# Minibinder variants against a putative ArsR family transcriptional regulator

The target is a putative ArsR family transcriptional regulator from Gammaproteobacteria.

Target sequence: MTDCQVKKCQAPTISVEDEKQEQELASLAKAISHPARIRILKVLLELELKGGCLNGVLVGQLGLAQSTVSEHLRILREAGLVRSEPQPPKVCYRIEMPAMKRIQHLLDSLF

Starting binder, 90 residues: GVDAAIASARRRWERRLRRFRSRLSPAEIRELDSSFRSQIDSLERRAGRREREARRRGASREELERLESVADVEAILIMFEGALALLAAA

Predicted complex (target, then binder):
């Protein structure tokens, strides 16, 4: 690829499956690429060590505005990296461990 | 256990670095490899300590599996950051 002369270069054929994996990885990377979202993921991993989840009280301890954290959690949830669980009268958030392992698979498949 | 997750991450990184080696200068390779190794060595120490302490407490199989799963994901994040850095440099 790096030795290819542009004028005479023929791009490799891209399969439908490769295109899907590229889109999936790009979406996951976009969702993770923010300092606050990285912090939230790290906190979720720390809580996972104890079998716990991120609730409203713990959100208040992150040093971020609550509305900001809610938006970041939404972004992570829509990307499939985080899920909510009922903890009446509230909800609690956990990292989606299989989705994180999916990132590793995509990296290995595409690179 | 935790040792296996860390070893797997090191092997995956080495393989990926080999695939990028022709696209990067020796100095860039050394810098990126040093950054990865610093992070993975730190994780190995922290995760190893967590696992040894849990075993001393008589932790359940479920807790030990949870510690391994968390370490595996922590390693994946280090690998992901490393992969992005390789792509940006290439």
């Amino acid at each position: 690829m790096t030795d290819c002369q542009v004028k005479k270069c023929q791009a490799p054929t891209i399969s439908v499956e490769d295109e899907k994996q590229e889109q999936e990885l790009a979406s996951l990377a976009k969702a993770i690429s923010h300092p606050a979202r990285i912090r939230i993921l790290k906190v979720l991993l720390e809580l996972e060590l104890k079998g716990g989840c991120l609730n409203g009280v713990l959100v208040g301890q992150l040093g971020l505005a609550q509305s900001t954290v809610s938006e970041h959690l939404r972004i992570l949830r829509e990307a499939g990296l985080v899920r909510s669980e009922p903890q009446p009268p509230k909800v609690c958030y956990r990292i989606e461990m299989p989705a994180m392992k999916r990132i590793q698979h995509l990296l290995d498949s595409l690179f | 256990g935790v040792d296996a997750a860390i070893a797997s991450a090191r092997r995956r990184w080495e393989r990926r670095l080999r695939r990028f080696r022709s696209r990067l200068s020796p100095a860039e390779i050394r810098e990126l490899d040093s950054s990865f190794r610093s992070q993975i060595d730190s994780l190995e120490r922290r995760a190893g300590r967590r696992e040894r302490e849990a075993r001393r407490r008589g932790a359940s199989r479920e807790e030990l599996e949870r510690l391994e799963s968390v370490a595996d994901v922590e390693a994946i994040l280090i690998m992901f950051e490393g992969a992005l850095a390789l792509l940006a440099a290439a």

Nothing here was measured in an experiment: the structures and the effects on binding are all computational predictions.

## 1. R16Y

The first variant carries the substitution R16Y. R16 sits on the binder's first helix, where its positive charge forms a salt bridge with the target's D108.

In the R16Y variant, the binder's predicted hold on the target is stronger, so Y16 is carried forward into the best design so far. Y16 keeps a link to D108 through an H-bond and also packs on the target's L107 and F111. Elsewhere, the binder's A83 now packs on F111 and its L84 on A29. The likely gain is the aromatic ring, which covers greasy surface that arginine left alone while still satisfying D108.

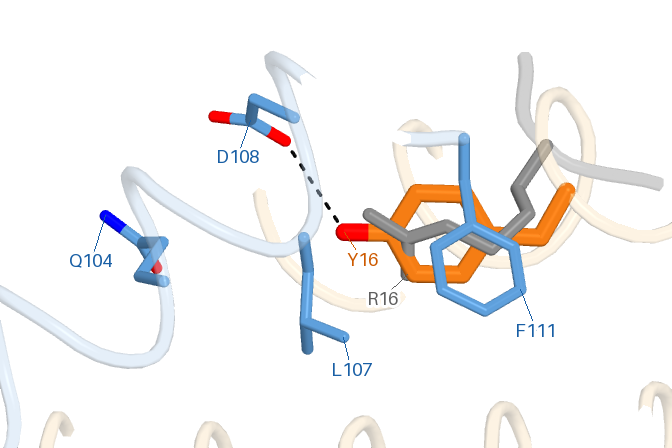
Close-up of R16Y, with the old side chain in gray, the new one in orange and the target's Q104, L107, D108 and F111 in blue. Dashes in these pictures mark polar contacts in a single prediction; a bond that most other predictions lack is treated as absent in the text.

## 2. F80M

The next substitution is F80M, on the binder's third helix. F80 lies in a hydrophobic pocket of the target, against L25, A29, I32, I103 and L107.

The binder bearing F80M is predicted to stick to the target about as well as the best design so far, which stays unchanged and keeps F80. M80 still packs on I32, I103 and L107 but loses L25 and A29. The binder's R66 also lets go of E48, and its L84 of A29. Methionine is probably tolerated because it is also large and hydrophobic, even though it covers less of the pocket.

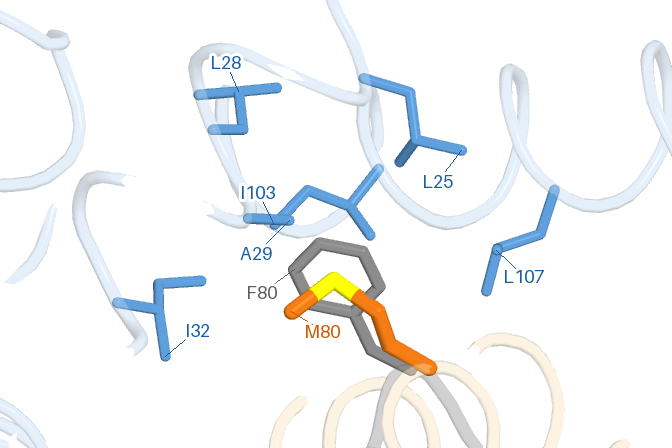
Close-up of F80M, with the target's L25, L28, A29, I32, I103 and L107.

## 3. F20Y

This variant tests F20Y, on the binder's first helix. F20 packs on F111, in the loop at the end of the target chain.

In terms of binding the target, F20Y presumably makes the binder roughly on par with the best design so far, which retains F20. Y20 packs on F111 just as the phenylalanine did. The two side chains share an aromatic ring and differ by one hydroxyl, which finds no recorded partner on the target, so a near-neutral result is plausible.

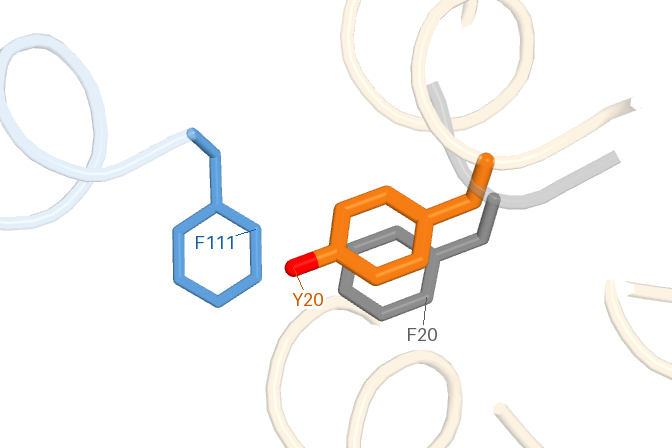
Close-up of F20Y beside the target's F111.

## 4. L87W

Here the substitution is L87W, near the end of the binder's third helix. L87 is another of the residues that pack on the target's F111.

The L87W variant is thought to leave this binder about as able to bind the target as before, and the best design so far keeps L87. W87 makes no lasting contact with the target, so the leucine's touch on F111 is lost without a clear predicted cost. That contact probably contributes little, since other binder residues also cover F111.

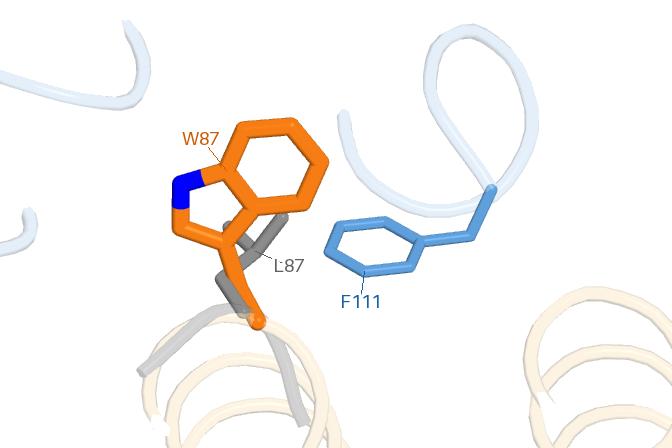
Close-up of L87W beside the target's F111.

## 5. R12Y

The substitution is R12Y, on the binder's first helix, one turn before Y16. R12 packs on the target's Q104 and D108 and forms a salt bridge with D108.

In the R12Y variant, the binder's hold on the target is predicted to be much weaker, and R12 stays in the best design so far. The whole pose shifts. Y12 packs on L107 and F111, and its side chain H-bonds to the backbone of L107. The binder's S8 and S69 gain H-bonds to Q104 and K101, and V70 reaches M97. In exchange, Y16 loses both its H-bond to D108 and its packing on F111, and R19 loses its H-bond to the backbone of F111. A likely reading is that a second tyrosine here competes with Y16 for the same patch.

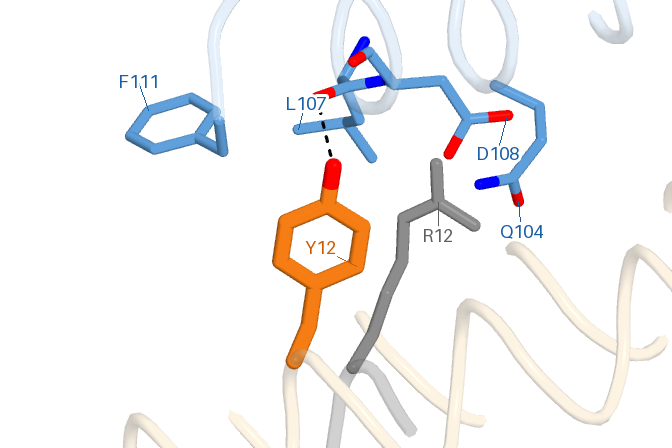
Close-up of R12Y, with the old binder laid onto the new pose and the target's Q104, L107, D108 and F111 shown.

## 6. M79L

This variant carries M79L, on the binder's third helix. M79 sits at the edge of the interface and only grazes the target's Q104 and L107.

The binder bearing M79L is predicted to stick to the target better than the best design so far, and L79 is carried forward alongside Y16. The contacts do not explain the gain: L79 grazes the same two residues as lightly as the methionine did. Both side chains are hydrophobic and similar in size, so the cause remains open.

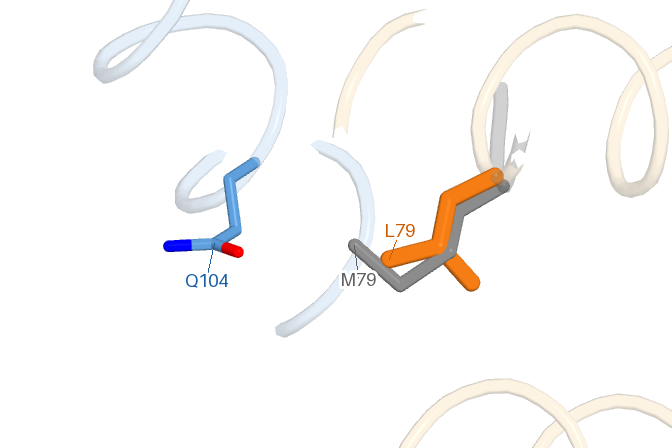
Close-up of M79L beside the target's Q104.

## 7. A83K

The substitution is A83K, on the binder's third helix. A83 is a small residue packed against the target's F111, close to where Y16 and F20 also meet it.

In terms of binding the target, A83K presumably makes the binder far inferior to the best design so far, which keeps A83. K83 does touch L107 and F111, but Y16 and F20 both lose their packing on F111, and the binder's I76 loses M100. The long, charged lysine probably crowds out the aromatic residues that share this spot.

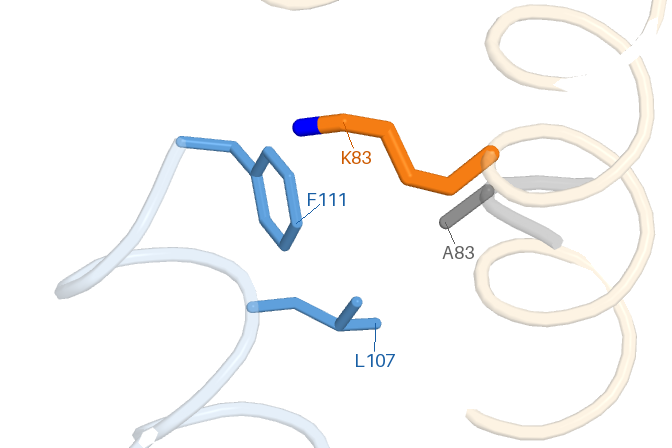
Close-up of A83K, with the target's L107 and F111.

## 8. L79A and A83L

Two substitutions come together: L79A and A83L, both on the binder's third helix. L79 grazes the target's Q104 and L107, while A83 packs on F111.

The variant with L79A and A83L is thought to leave this binder far less able to bind the target, so L79 and A83 both stay. A79 has no lasting contact, while L83 still packs on F111. R15 gains packing on F111 and an H-bond to its backbone, but F20 and L87 come off F111 and I76 comes off M100. Crowding by the larger L83 is a plausible factor, though the pair cannot be separated here.

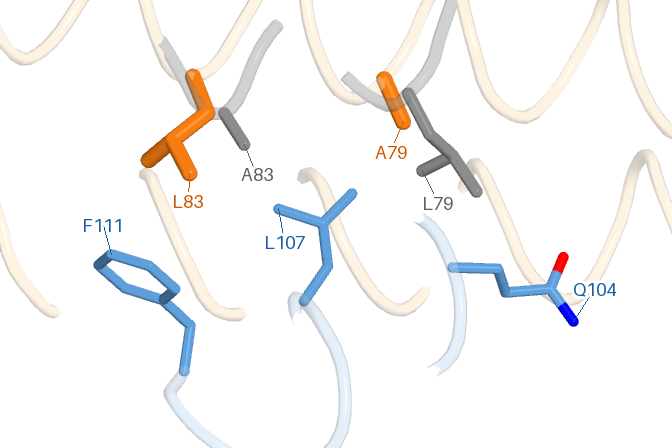
Close-up of L79A and A83L, with the target's Q104, L107 and F111.

## 9. D72N

This variant tests D72N, on the binder's third helix. D72 forms a salt bridge with the target's K101.

In the D72N variant, the binder's hold on the target is predicted to be weaker, and D72 stays in the best design so far. N72 only skims Q104, and the binder's I76 no longer packs on K101. Losing the contact with K101, with nothing firm in its place, is the likely reason.

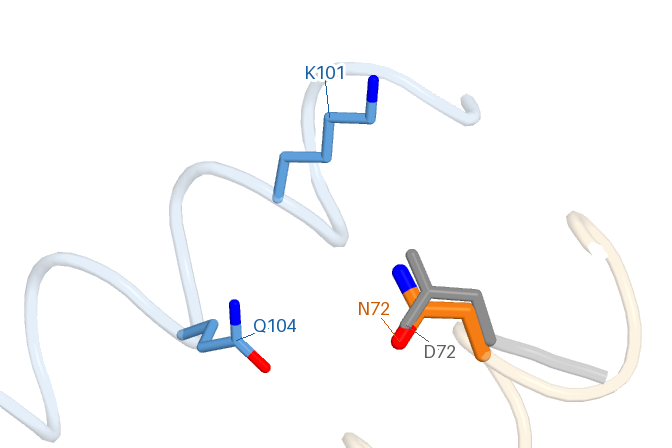
Close-up of D72N, with the target's K101 and Q104.

## 10. D72Q and E81Q

Two substitutions are made at once on the binder's third helix: D72Q and E81Q. D72 holds its salt bridge with the target's K101, and E81 lies lightly against I38.

The binder bearing D72Q and E81Q is predicted to stick to the target better than the best design so far, and both glutamines are carried forward with Y16 and L79. Q72 packs on K101, and Q81 now packs properly on I38. The binder's S69 gains an H-bond to K101 and V73 packs on it, although I76 loses M100. Glutamine is longer than asparagine, which may help position 72 stay on K101 without a charge; how much each substitution contributes is unknown.

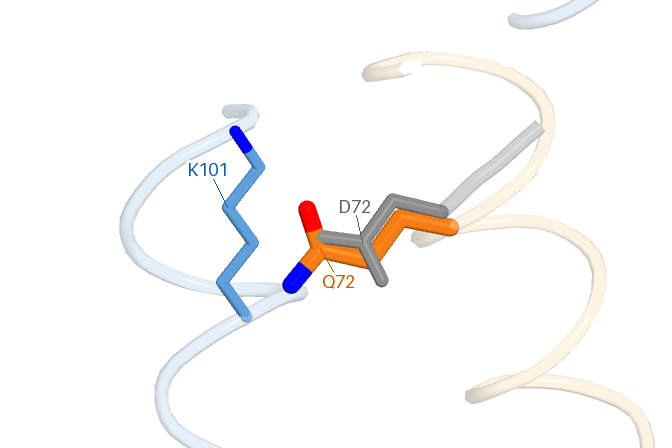
Close-up of D72Q beside the target's K101.

## 11. I76N

The substitution is I76N, in the middle of the binder's third helix. I76 packs on the target's K101, I103 and Q104.

In terms of binding the target, I76N presumably makes the binder far inferior to the best design so far, which keeps I76. N76 still packs on I103 and Q104, and its side chain H-bonds to the backbone of M100 and K101, but V73 loses its packing on K101. The new H-bonds probably do not repay the cost of placing a polar group where a hydrophobic one sat.

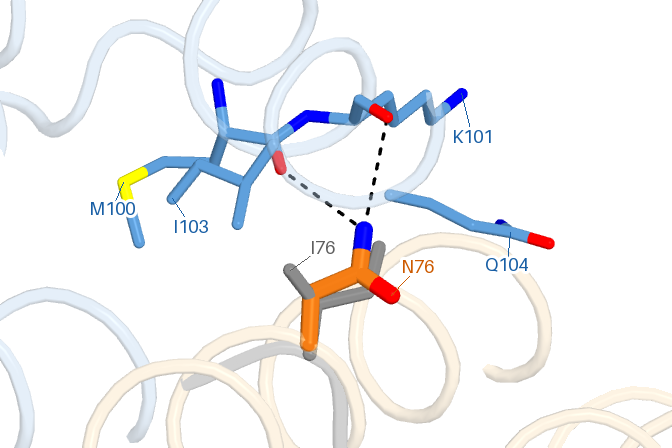
Close-up of I76N, with the target's M100, K101, I103 and Q104.

## 12. L77Y

This variant carries L77Y, next along the binder's third helix. L77 packs on the target's L41 and M100.

The L77Y variant is thought to leave this binder far less able to bind the target, and L77 is retained. Y77 packs on I32 instead, giving up both of the leucine's contacts. R66 gains G51 and I76 gains M100, but S69, Q72 and V73 all lose K101. Tyrosine is probably too bulky for the leucine's place, and its neighbors seem to pay for it.

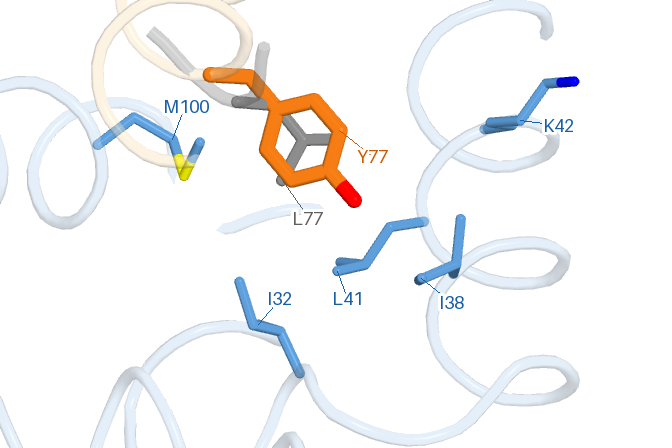
Close-up of L77Y, with the target's I32, I38, L41, K42 and M100.

## 13. S8G and E74R

Two distant substitutions are combined: S8G on the binder's first helix and E74R on its third. S8 barely reaches the target's Q104, while E74 packs on L45.

In the variant with S8G and E74R, the binder's hold on the target is predicted to be much weaker, and S8 and E74 both stay. G8 has no lasting contact. R74 still packs on L45 and adds a salt bridge with the target's E46, as does the binder's R50, and R66 gains G51. Against that, S69 loses its H-bond to K101, L77 loses L41 and Q81 loses I38. The new salt bridges apparently do not make up for these losses, but the drop cannot be assigned to either substitution.

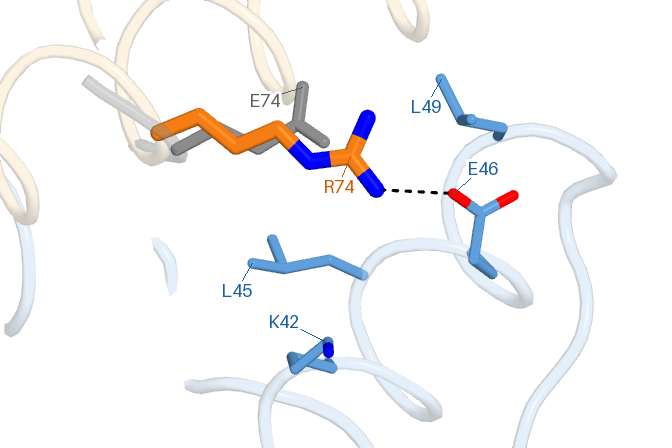
Close-up of E74R, with the target's K42, L45, E46 and L49.

## 14. S69H

The substitution is S69H, on the binder's third helix. S69 makes an H-bond to the target's K101.

The binder bearing S69H is predicted to stick to the target worse than the best design so far, which keeps S69. H69 comes only loosely near M97 and K101, and the H-bond is gone; I76 regains M100. The larger histidine ring probably fits less well here than the small serine.

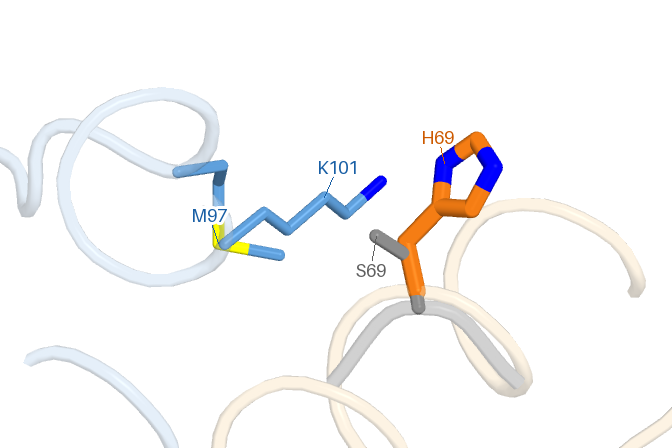
Close-up of S69H, with the target's M97 and K101.

## 15. R15W and L87M

Two substitutions come together: R15W on the binder's first helix and L87M on its third. R15 forms a salt bridge with the target's D108, and L87 packs on F111.

In terms of binding the target, R15W with L87M presumably makes the binder about on par with the best design so far, which keeps R15 and L87. W15 packs on F111 and its side chain H-bonds to the backbone there, while M87 moves to L110. The aromatic contact may offset the lost salt bridge, though the paired test leaves this unproven.

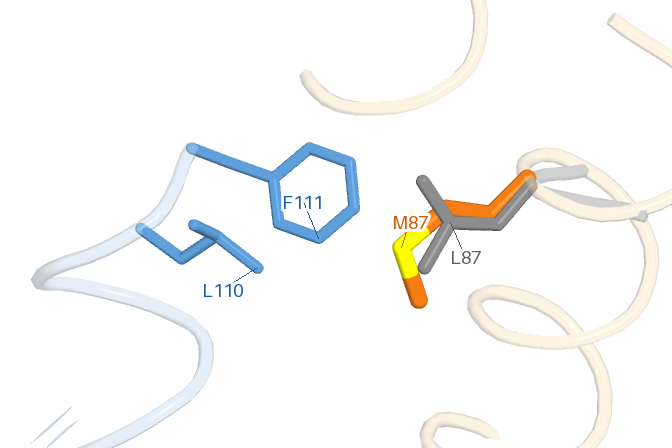
Close-up of L87M, with the target's L110 and F111.

## 16. I76L and F80I

The last variant pairs I76L with F80I, one turn apart on the binder's third helix. I76 packs on the target's K101, I103 and Q104; F80 fills the pocket formed by L25, L28, A29, I32, I103 and L107.

The variant with I76L and F80I is thought to leave this binder far less able to bind the target, so I76 and F80 remain. L76 packs on M100 and Q104, while I80 keeps only I103 and L107. Y16 also loses L107, and S69 and Q72 lose K101. All the side chains involved are hydrophobic, so lost coverage of the pocket is the likelier problem, with the two effects inseparable.

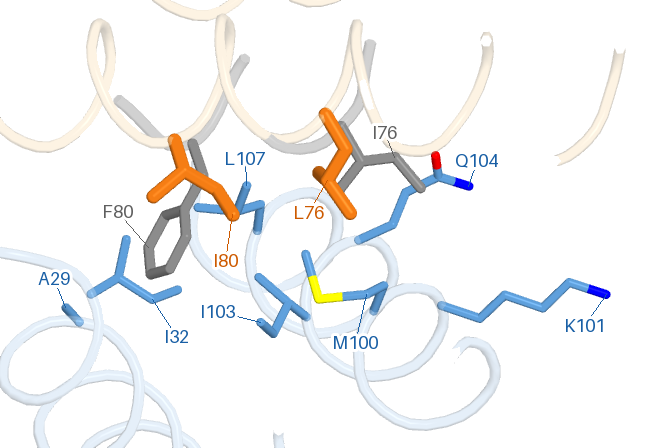
Close-up of I76L and F80I, with the target's A29, I32, M100, K101, I103, Q104 and L107.

## The final design

The overall best is the variant from trial 10, which carries R16Y, M79L, D72Q and E81Q. It is predicted to bind far better than the starting design.

Final binder: GVDAAIASARRRWERYLRRFRSRLSPAEIRELDSSFRSQIDSLERRAGRREREARRRGASREELERLESVAQVEAILILFQGALALLAAA

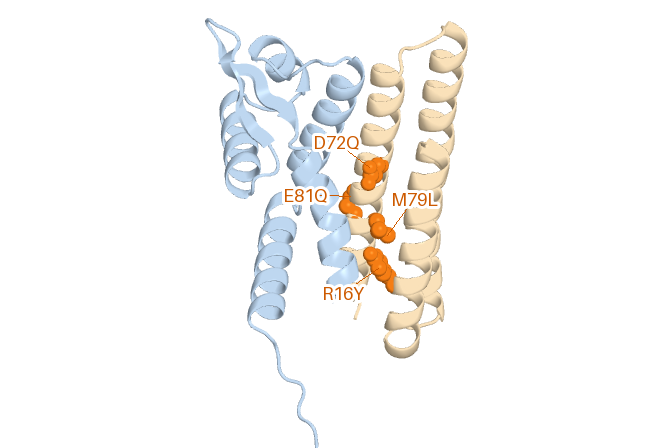
The whole final complex, with the target in pale blue, the binder in pale orange and the side chains that differ from the start as orange spheres.

## What this target wants from a binder

The predictions favor a binder whose third helix lays hydrophobic side chains into the target's groove while its first helix covers the end of the target chain. At position 80, a large hydrophobic residue is the safe choice: phenylalanine fills the pocket and methionine is tolerated, while isoleucine appears only in a paired variant that fares far worse. Position 76 favors isoleucine; asparagine is heavily penalized, and leucine is doubtful because it was tested only with F80I. Position 77 favors leucine over tyrosine.

Around D108 and F111, the predictions favor tyrosine at position 16, where it serves both residues, and arginine at position 12. Swapping arginine for tyrosine helps at one of these positions and hurts at the other, so the exchange is no general rule. Position 83 should stay small: lysine is strongly disfavored, and leucine fares badly in a pair. Positions 20 and 87 are more forgiving.

Near K101, position 69 favors serine over histidine. Position 72 favors a side chain that keeps contact with the lysine: aspartate does better than asparagine, and glutamine does well alongside E81Q. Leucine is favored over methionine at position 79, for reasons the contacts do not show.

The main things to avoid are polar groups in the hydrophobic groove, bulk where space is shared, and new H-bonds or salt bridges bought by disturbing neighboring contacts.